User: The target is an archaeal phosphoribosyltransferase: MQYLRLYWDDIEELCIEIAREIKKRRLDFDIIIGLARGGLIPSRILSDLLDNDELYTVRVKFYSGIAETEDEPRIIHPVQIDVSGKNILLVDDIADTGRSLMLAQKHLKDKKAGKVTVVTLIKKPSSKFIPDIYVQDTDAWVIFPWEVRETVRLLASKYNGDELQEALRQAEITNSEAKEALEP

The starting design is a 92-residue minibinder: SAEIERILRKVGRITRRNVLKKESKKARILRDIHQNMENAGEGSEKALKNVIKLSKEFLKAAAESGSKKDIEDFKEIFKEFMKFMARLKAAQ

Predicted starting complex, target first:
Amino acid sequence: MQYLRLYWDDIEELCIEIAREIKKRRLDFDIIIGLARGGLIPSRILSDLLDNDELYTVRVKFYSGIAETEDEPRIIHPVQIDVSGKNILLVDDIADTGRSLMLAQKHLKDKKAGKVTVVTLIKKPSSKFIPDIYVQDTDAWVIFPWEVRETVRLLASKYNGDELQEALRQAEITNSEAKEALEP
Amino acid sequence: SAEIERILRKVGRITRRNVLKKESKKARILRDIHQNMENAGEGSEKALKNVIKLSKEFLKAAAESGSKKDIEDFKEIFKEFMKFMARLKAAQ
Repeated sequence: MQYLRLYWDDIEELCIEIAREIKKRRLDFDIIIGLARGGLIPSRILSDLLDNDELYTVRVKFYSGIAETEDEPRIIHPVQIDVSGKNILLVDDIADTGRSLMLAQKHLKDKKAGKVTVVTLIKKPSSKFIPDIYVQDTDAWVIFPWEVRETVRLLASKYNGDELQEALRQAEITNSEAKEALEP
Repeated sequence: SAEIERILRKVGRITRRNVLKKESKKARILRDIHQNMENAGEGSEKALKNVIKLSKEFLKAAAESGSKKDIEDFKEIFKEFMKFMARLKAAQ
């Protein structure tokens, strides 16, 4: 398993690159929507960088049934404002499969949004949805700074002993971070 | 401490660049360095010796791949790390 650990200053740099590309293309937005949860921090940073405080959220959650072979995404928190005719910047951290972004985009179009521009910091080659702007393309398991605790707990649920220690090392997870994440 | 965490983040930036360029050998060595720097900062003399050995391996790999930036960035980080270790030892 190949990992890509991102730190907070990496997130700032990636968001600055998104904002620069938006300004280069002379794009302007009425509304910024963060796709919760992963899009919350990037959208908040972009709200500042683009001088646009009309920041709202949509939440998609994946559910799996006992008999299902794939998780299905559902809108659990729809957009809370009238988006009719509005130009929207839709923000997420990564386009992995693209399914949450496709659903969020459809949701906004069903609500009669104007143009919806989609941005992510990262895109995986496997994504069926290609964001309008993204910065990095990688097939690595990306570890964002806001999910280190979740990542450690997931790795500990999959590995133990030497295998866990190797996974933590490859993920650049420090002894301190691992200890904190695994404490009761 | 905050100083070792900052040093480890700088190593991680070089690692990120190499992962994105699919330079797996350099990335692997850097991750070994990352872990040994942390352990050395916690007091392991063996880990400090490992950092020195692994740093030579990394610089050789970086030279073979022609990456002057990897060499320059890592040498600066290594200087910072050795200064940190010297201060840590003097405070004991």

Where does it sit?

Expert: Binder helix 1 lies against the target's strand from Gln2 to Leu6, plus Tyr7 and the acidic Asp9, Asp10 and Glu13. Helix 2 mainly meets target Arg169 to Ser176. All structures and outcomes here are computed predictions, untested by experiment.

User: Binder Gly12 only grazes target Tyr7 and Glu172, while binder Arg16 rests on target Leu4, Leu6 and Asp10, forming a salt bridge with the last. Determine whether binding rises after G12S+R16Q.

Expert: Yes, predicted binding rises, making this the running best. Ser12 packs against target Tyr7 and hydrogen-bonds to it and Glu172. Gln16 keeps target Leu4 and hydrogen-bonds to Asp10 and the Arg5 backbone. These bonds may outweigh the lost salt bridge, though neither substitution can be credited alone.

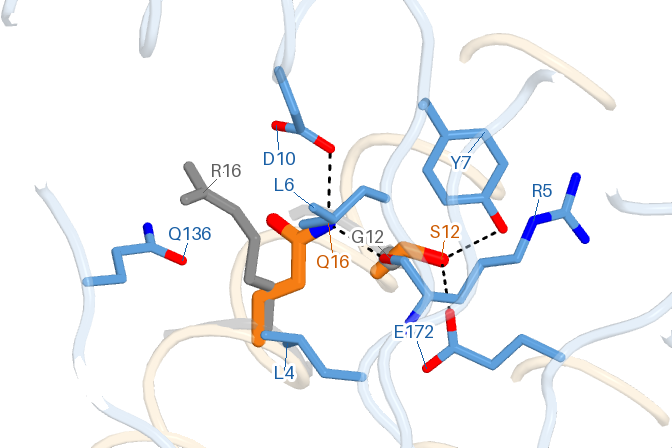
G12S+R16Q near target Leu4, Arg5, Tyr7, Asp10 and Glu172, with old side chains gray, new ones orange and target residues blue. Each close-up shows one of several predicted models, with close polar atoms joined by dashes; a bond that most other predictions lack is treated as absent in the text.

User: Binder Ser12 now links target Tyr7 and Glu172. How does S12N fare against the running best?

Expert: It fares far worse in the predictions, with no reliable bound arrangement. Asparagine can also hydrogen-bond, but is probably too large here.

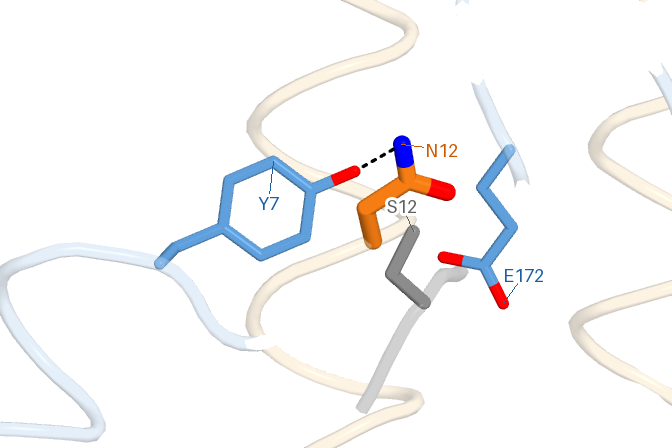
S12N beside target Tyr7 and Glu172.

User: Binder Arg28 just brushes target Gln170, while Ser12 holds that same link. Does S12F+R28Y bind more tightly than the running best?

Expert: No; predicted binding is far weaker, and the binder's placement is uncertain. Crowding at position 12 is plausible, but this variant cannot separate the substitutions.

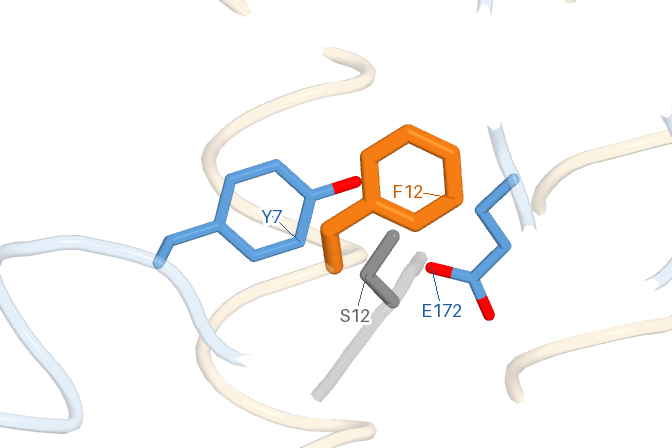
S12F beside target Tyr7 and Glu172.

User: Binder Arg9 lies against target Tyr7 and pairs with Asp9. What would you expect from R9N?

Expert: Expect much weaker binding. No dependable complex emerges, perhaps because short, neutral asparagine offers neither arginine's reach nor its charge.

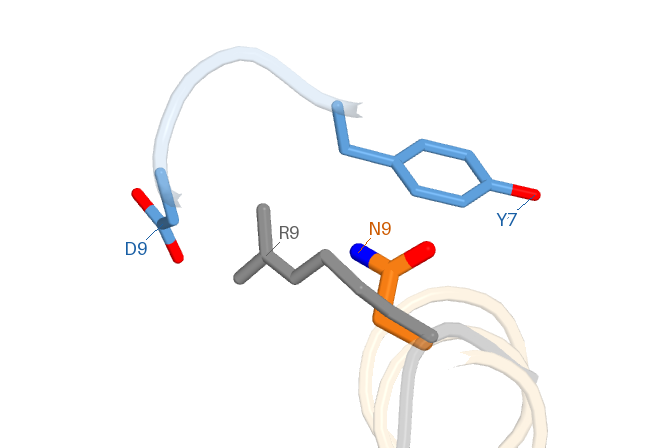
R9N near target Tyr7 and Asp9.

User: Binder Arg31 hydrogen-bonds to target Gln2 and the Tyr3 and Gln170 backbones, and pairs with Glu172. If the binder carried R31W, would binding get stronger?

Expert: No, it is predicted to weaken sharply, leaving no trustworthy pose. Tryptophan probably cannot replace a charged group that donates hydrogen bonds in several directions.

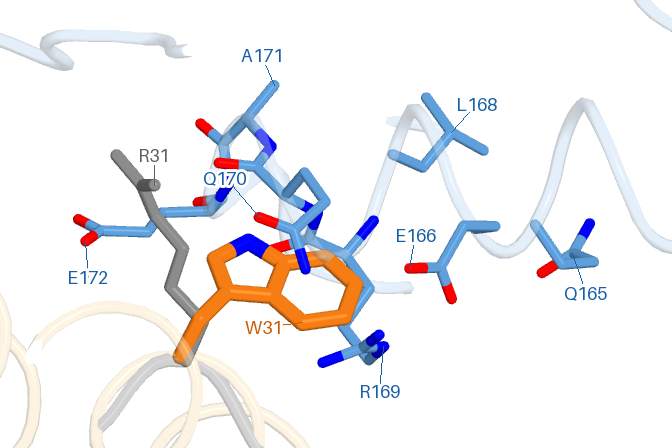
R31W laid onto the earlier design's pose, near target Arg169, Gln170 and Glu172.

User: Determine whether binding rises after S12D, replacing the binder hydroxyl that bonds to target Tyr7 and Glu172.

Expert: No, predicted binding falls steeply, with no convincing placement. Aspartate adds bulk and would probably repel target Glu172.

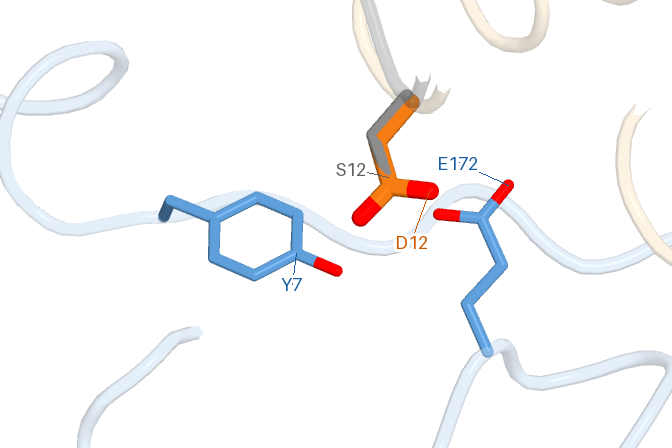
S12D laid onto the earlier design's pose, beside target Tyr7 and Glu172.

User: Binder Val19 nestles against target Gln2 and Leu4. Briefly, how does V19W fare?

Expert: It is predicted to fare far worse. The complex is too uncertain to read contacts from, but tryptophan may be too bulky against the strand.

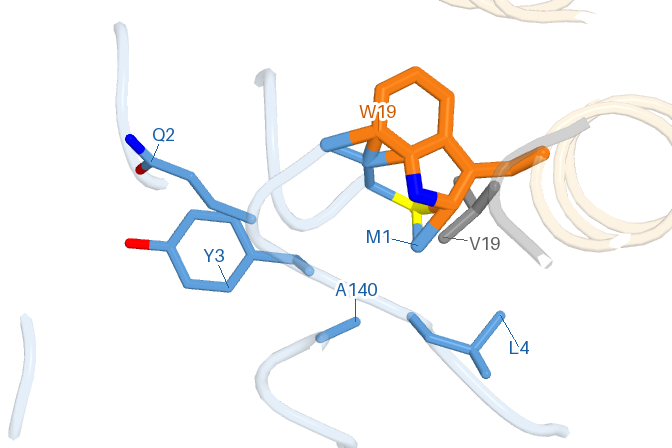
V19W near target Gln2, Tyr3, Leu4 and Ala140.

User: Binder His34 touches target Glu172. Does H34F bind more tightly than the running best?

Expert: Yes, it is predicted to bind more tightly, and H34F is carried forward. Phe34 contacts both target Glu172 and Thr174, suggesting that the nonpolar ring covers this loop more fully.

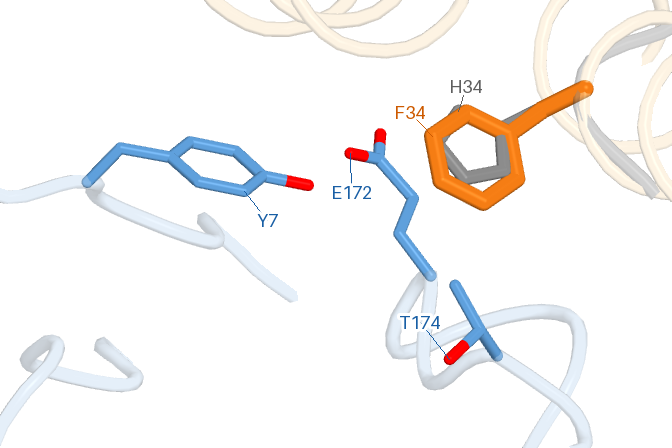
H34F near target Tyr7, Glu172 and Thr174.

User: Binder Ser12 now rests on target Tyr7 and bonds to Glu172. What would you expect from S12Y?

Expert: Expect far weaker binding, with no credible bound structure. Tyrosine retains a hydroxyl, but on a ring that probably cannot fit.

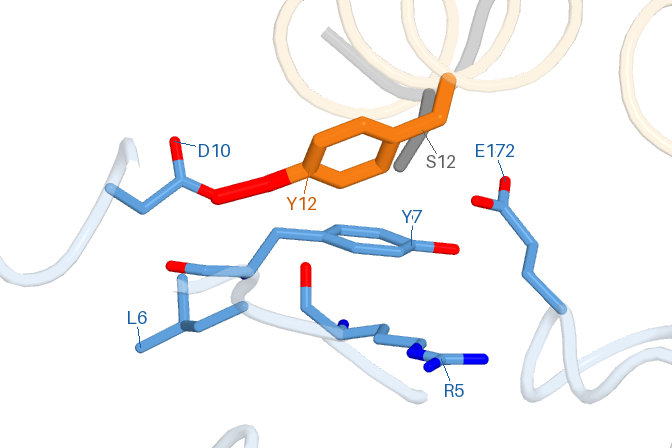
S12Y near target Leu6, Tyr7, Asp10 and Glu172.

User: Binder Phe34 covers target Glu172 and Thr174. With F34K, would binding get stronger?

Expert: No, modelled binding would weaken instead. Lys34 hydrogen-bonds to target Tyr7 and forms a salt bridge with Glu172, but these apparently do not repay the ring's lost packing.

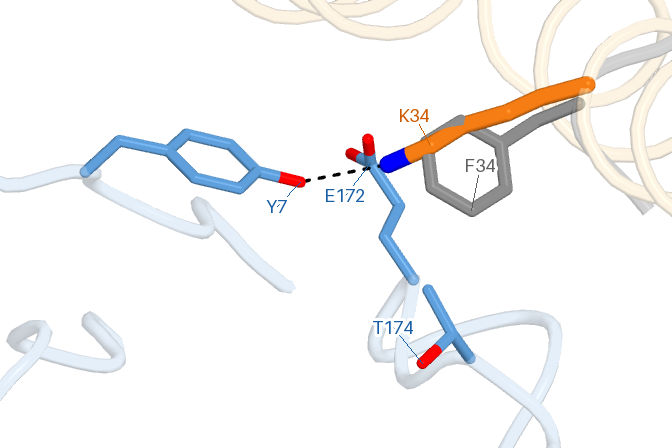
F34K near target Tyr7, Glu172 and Thr174.

User: Binder Glu38 lies against target Thr174 and Asn175, bonding to the latter's backbone. Determine whether binding rises after E38R.

Expert: No, computed binding falls greatly. Arg38 keeps only target Thr174, and binder Ser12, Arg31 and Phe34 each lose a contact. Target Asn175 begins a helix, where exposed backbone NH groups likely favor a negative partner.

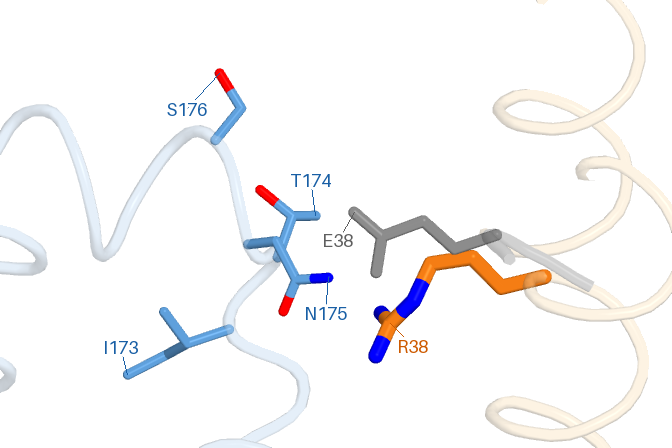
E38R beside target Ile173, Thr174, Asn175 and Ser176.

User: How does E38D fare, shortening the binder glutamate that meets target Thr174 and Asn175?

Expert: It fares better in the predictions and becomes the running best. Asp38 keeps the same contacts, while binder Leu20 gains target Leu4 and binder Glu42 gains target Asn175. The shorter chain may hold its charge in place with less loss of flexibility.

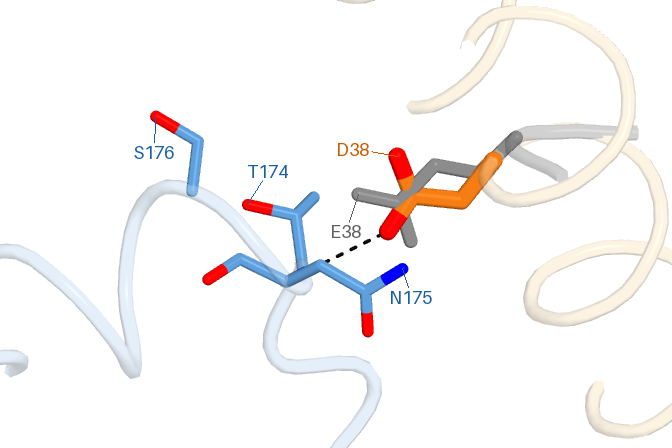
E38D beside target Thr174, Asn175 and Ser176.

User: Binder Ser12 still contacts target Tyr7 and Glu172. Does the variant with S12F alone bind more tightly than the running best?

Expert: No; predicted binding is far weaker, without a reliable pose. Phenylalanine is thus damaging even without R28Y, probably through crowding.

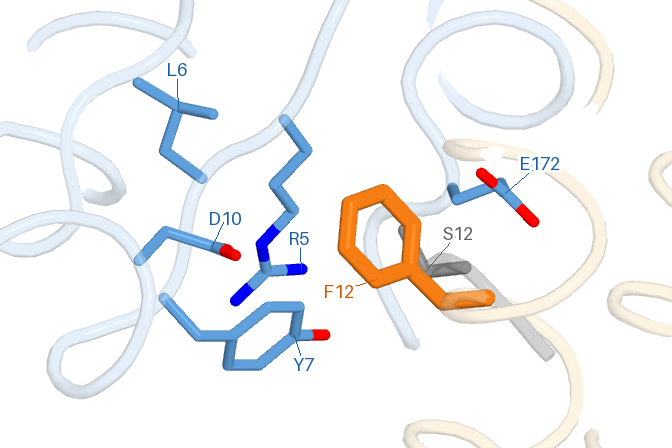
S12F near target Leu6, Tyr7, Asp10 and Glu172.

User: Binder Asp38 touches target Thr174 and Asn175 and bonds to the Asn175 backbone. What would you expect from D38Y?

Expert: Expect weaker binding. Tyr38 retains only target Thr174, and binder Thr15 loses target Glu172. Binder Arg9 and Arg13 gain salt bridges, but these seem not to make up for the missing carboxylate.

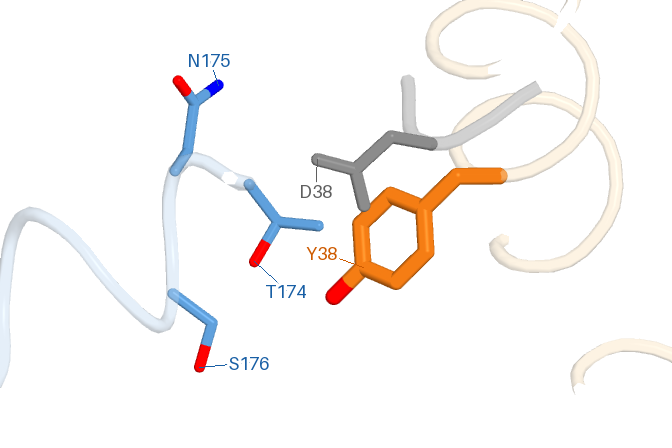
D38Y beside target Thr174, Asn175 and Ser176.

User: Binder Leu20 sits against target Leu4, Gln136 and Thr138. If the binder carried L20F, would binding get stronger?

Expert: No, it is predicted to weaken. Phe20 touches the same residues, so the contacts do not explain the drop.

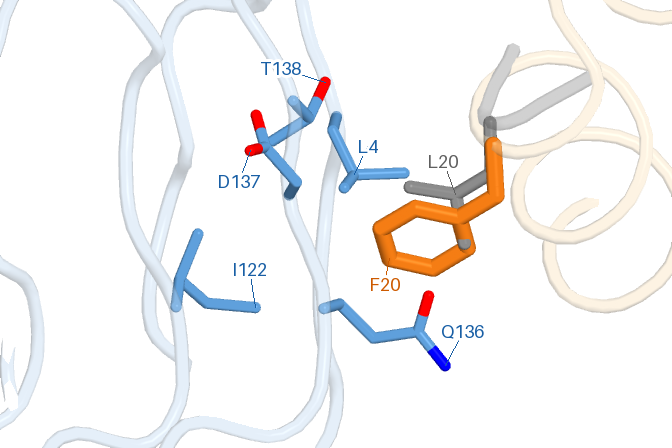
L20F near target Leu4, Gln136 and Thr138.

User: Determine whether binding rises after D38N, replacing the binder carboxylate beside target Thr174 and Asn175 with an amide.

Expert: No, predicted binding falls sharply. Asn38 preserves the contacts and even adds a hydrogen bond to target Asn175. With shape nearly unchanged, the lost charge is the likely cause.

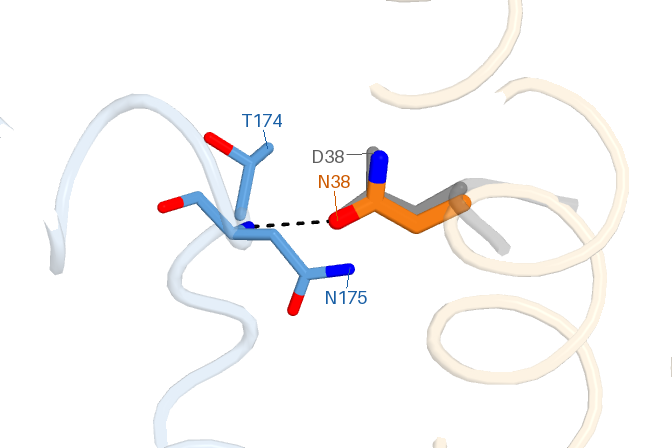
D38N beside target Thr174 and Asn175.

User: How does V19N fare, given binder Val19's packing against target Gln2 and Leu4?

Expert: It is predicted to fare far worse. Asn19 merely skims target Tyr3, binder Leu20 loses target Leu4, and binder Thr15 loses its bond to target Glu172. A polar amide probably suits this packing site poorly.

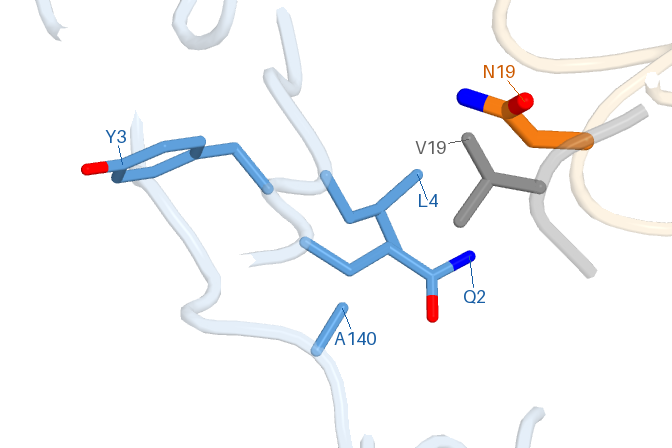
V19N near target Gln2, Tyr3, Leu4 and Ala140.

User: Binder Arg13 forms salt bridges with target Asp10 and Glu13. Does R13K bind more tightly than the running best?

Expert: Yes, modelled binding is tighter, and R13K is kept. Lys13 pairs with target Asp9 and Asp10 and lies against Asp10. It preserves the positive charge and may fit this acidic patch more closely.

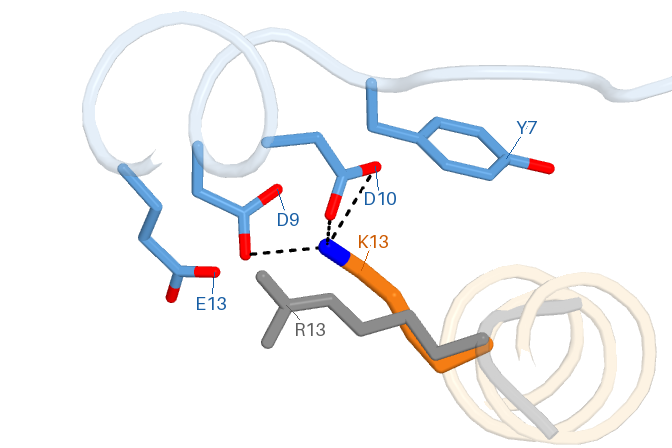
R13K near target Tyr7, Asp9, Asp10 and Glu13.

User: Which design is best overall?

Expert: The one carrying G12S+R13K+R16Q+H34F+E38D, with a confidently modelled interface and far better predicted binding than the start: SAEIERILRKVSKITQRNVLKKESKKARILRDIFQNMDNAGEGSEKALKNVIKLSKEFLKAAAESGSKKDIEDFKEIFKEFMKFMARLKAAQ

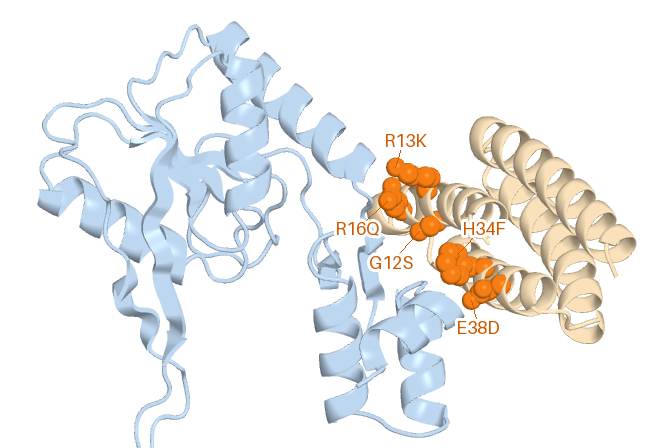
The final complex, with the target pale blue, the binder pale orange and side chains that differ from the start as orange spheres.

User: What does this target want from a binder?

Expert: On binder helix 1, the predictions favor a small serine at 12 between target Tyr7 and Glu172, with positive Arg9 and Lys13 by Tyr7 and the acidic patch. Modest nonpolar side chains, binder Val19 and Leu20, suit target Leu4. Binder Gln16 bonds to the target strand, though its benefit is never separated from Ser12's.

On binder helix 2, they favor Arg31 for its hydrogen-bond network, Phe34 over target Glu172 and Thr174, and a negative charge at 38, preferably aspartate, by the target Asn175 backbone.

They disfavor enlarging binder position 12, large rings at 19, 20 or 31, asparagine at 9 or 19, lysine at 34, and neutral or positive residues at 38, even when a substitution adds a hydrogen bond.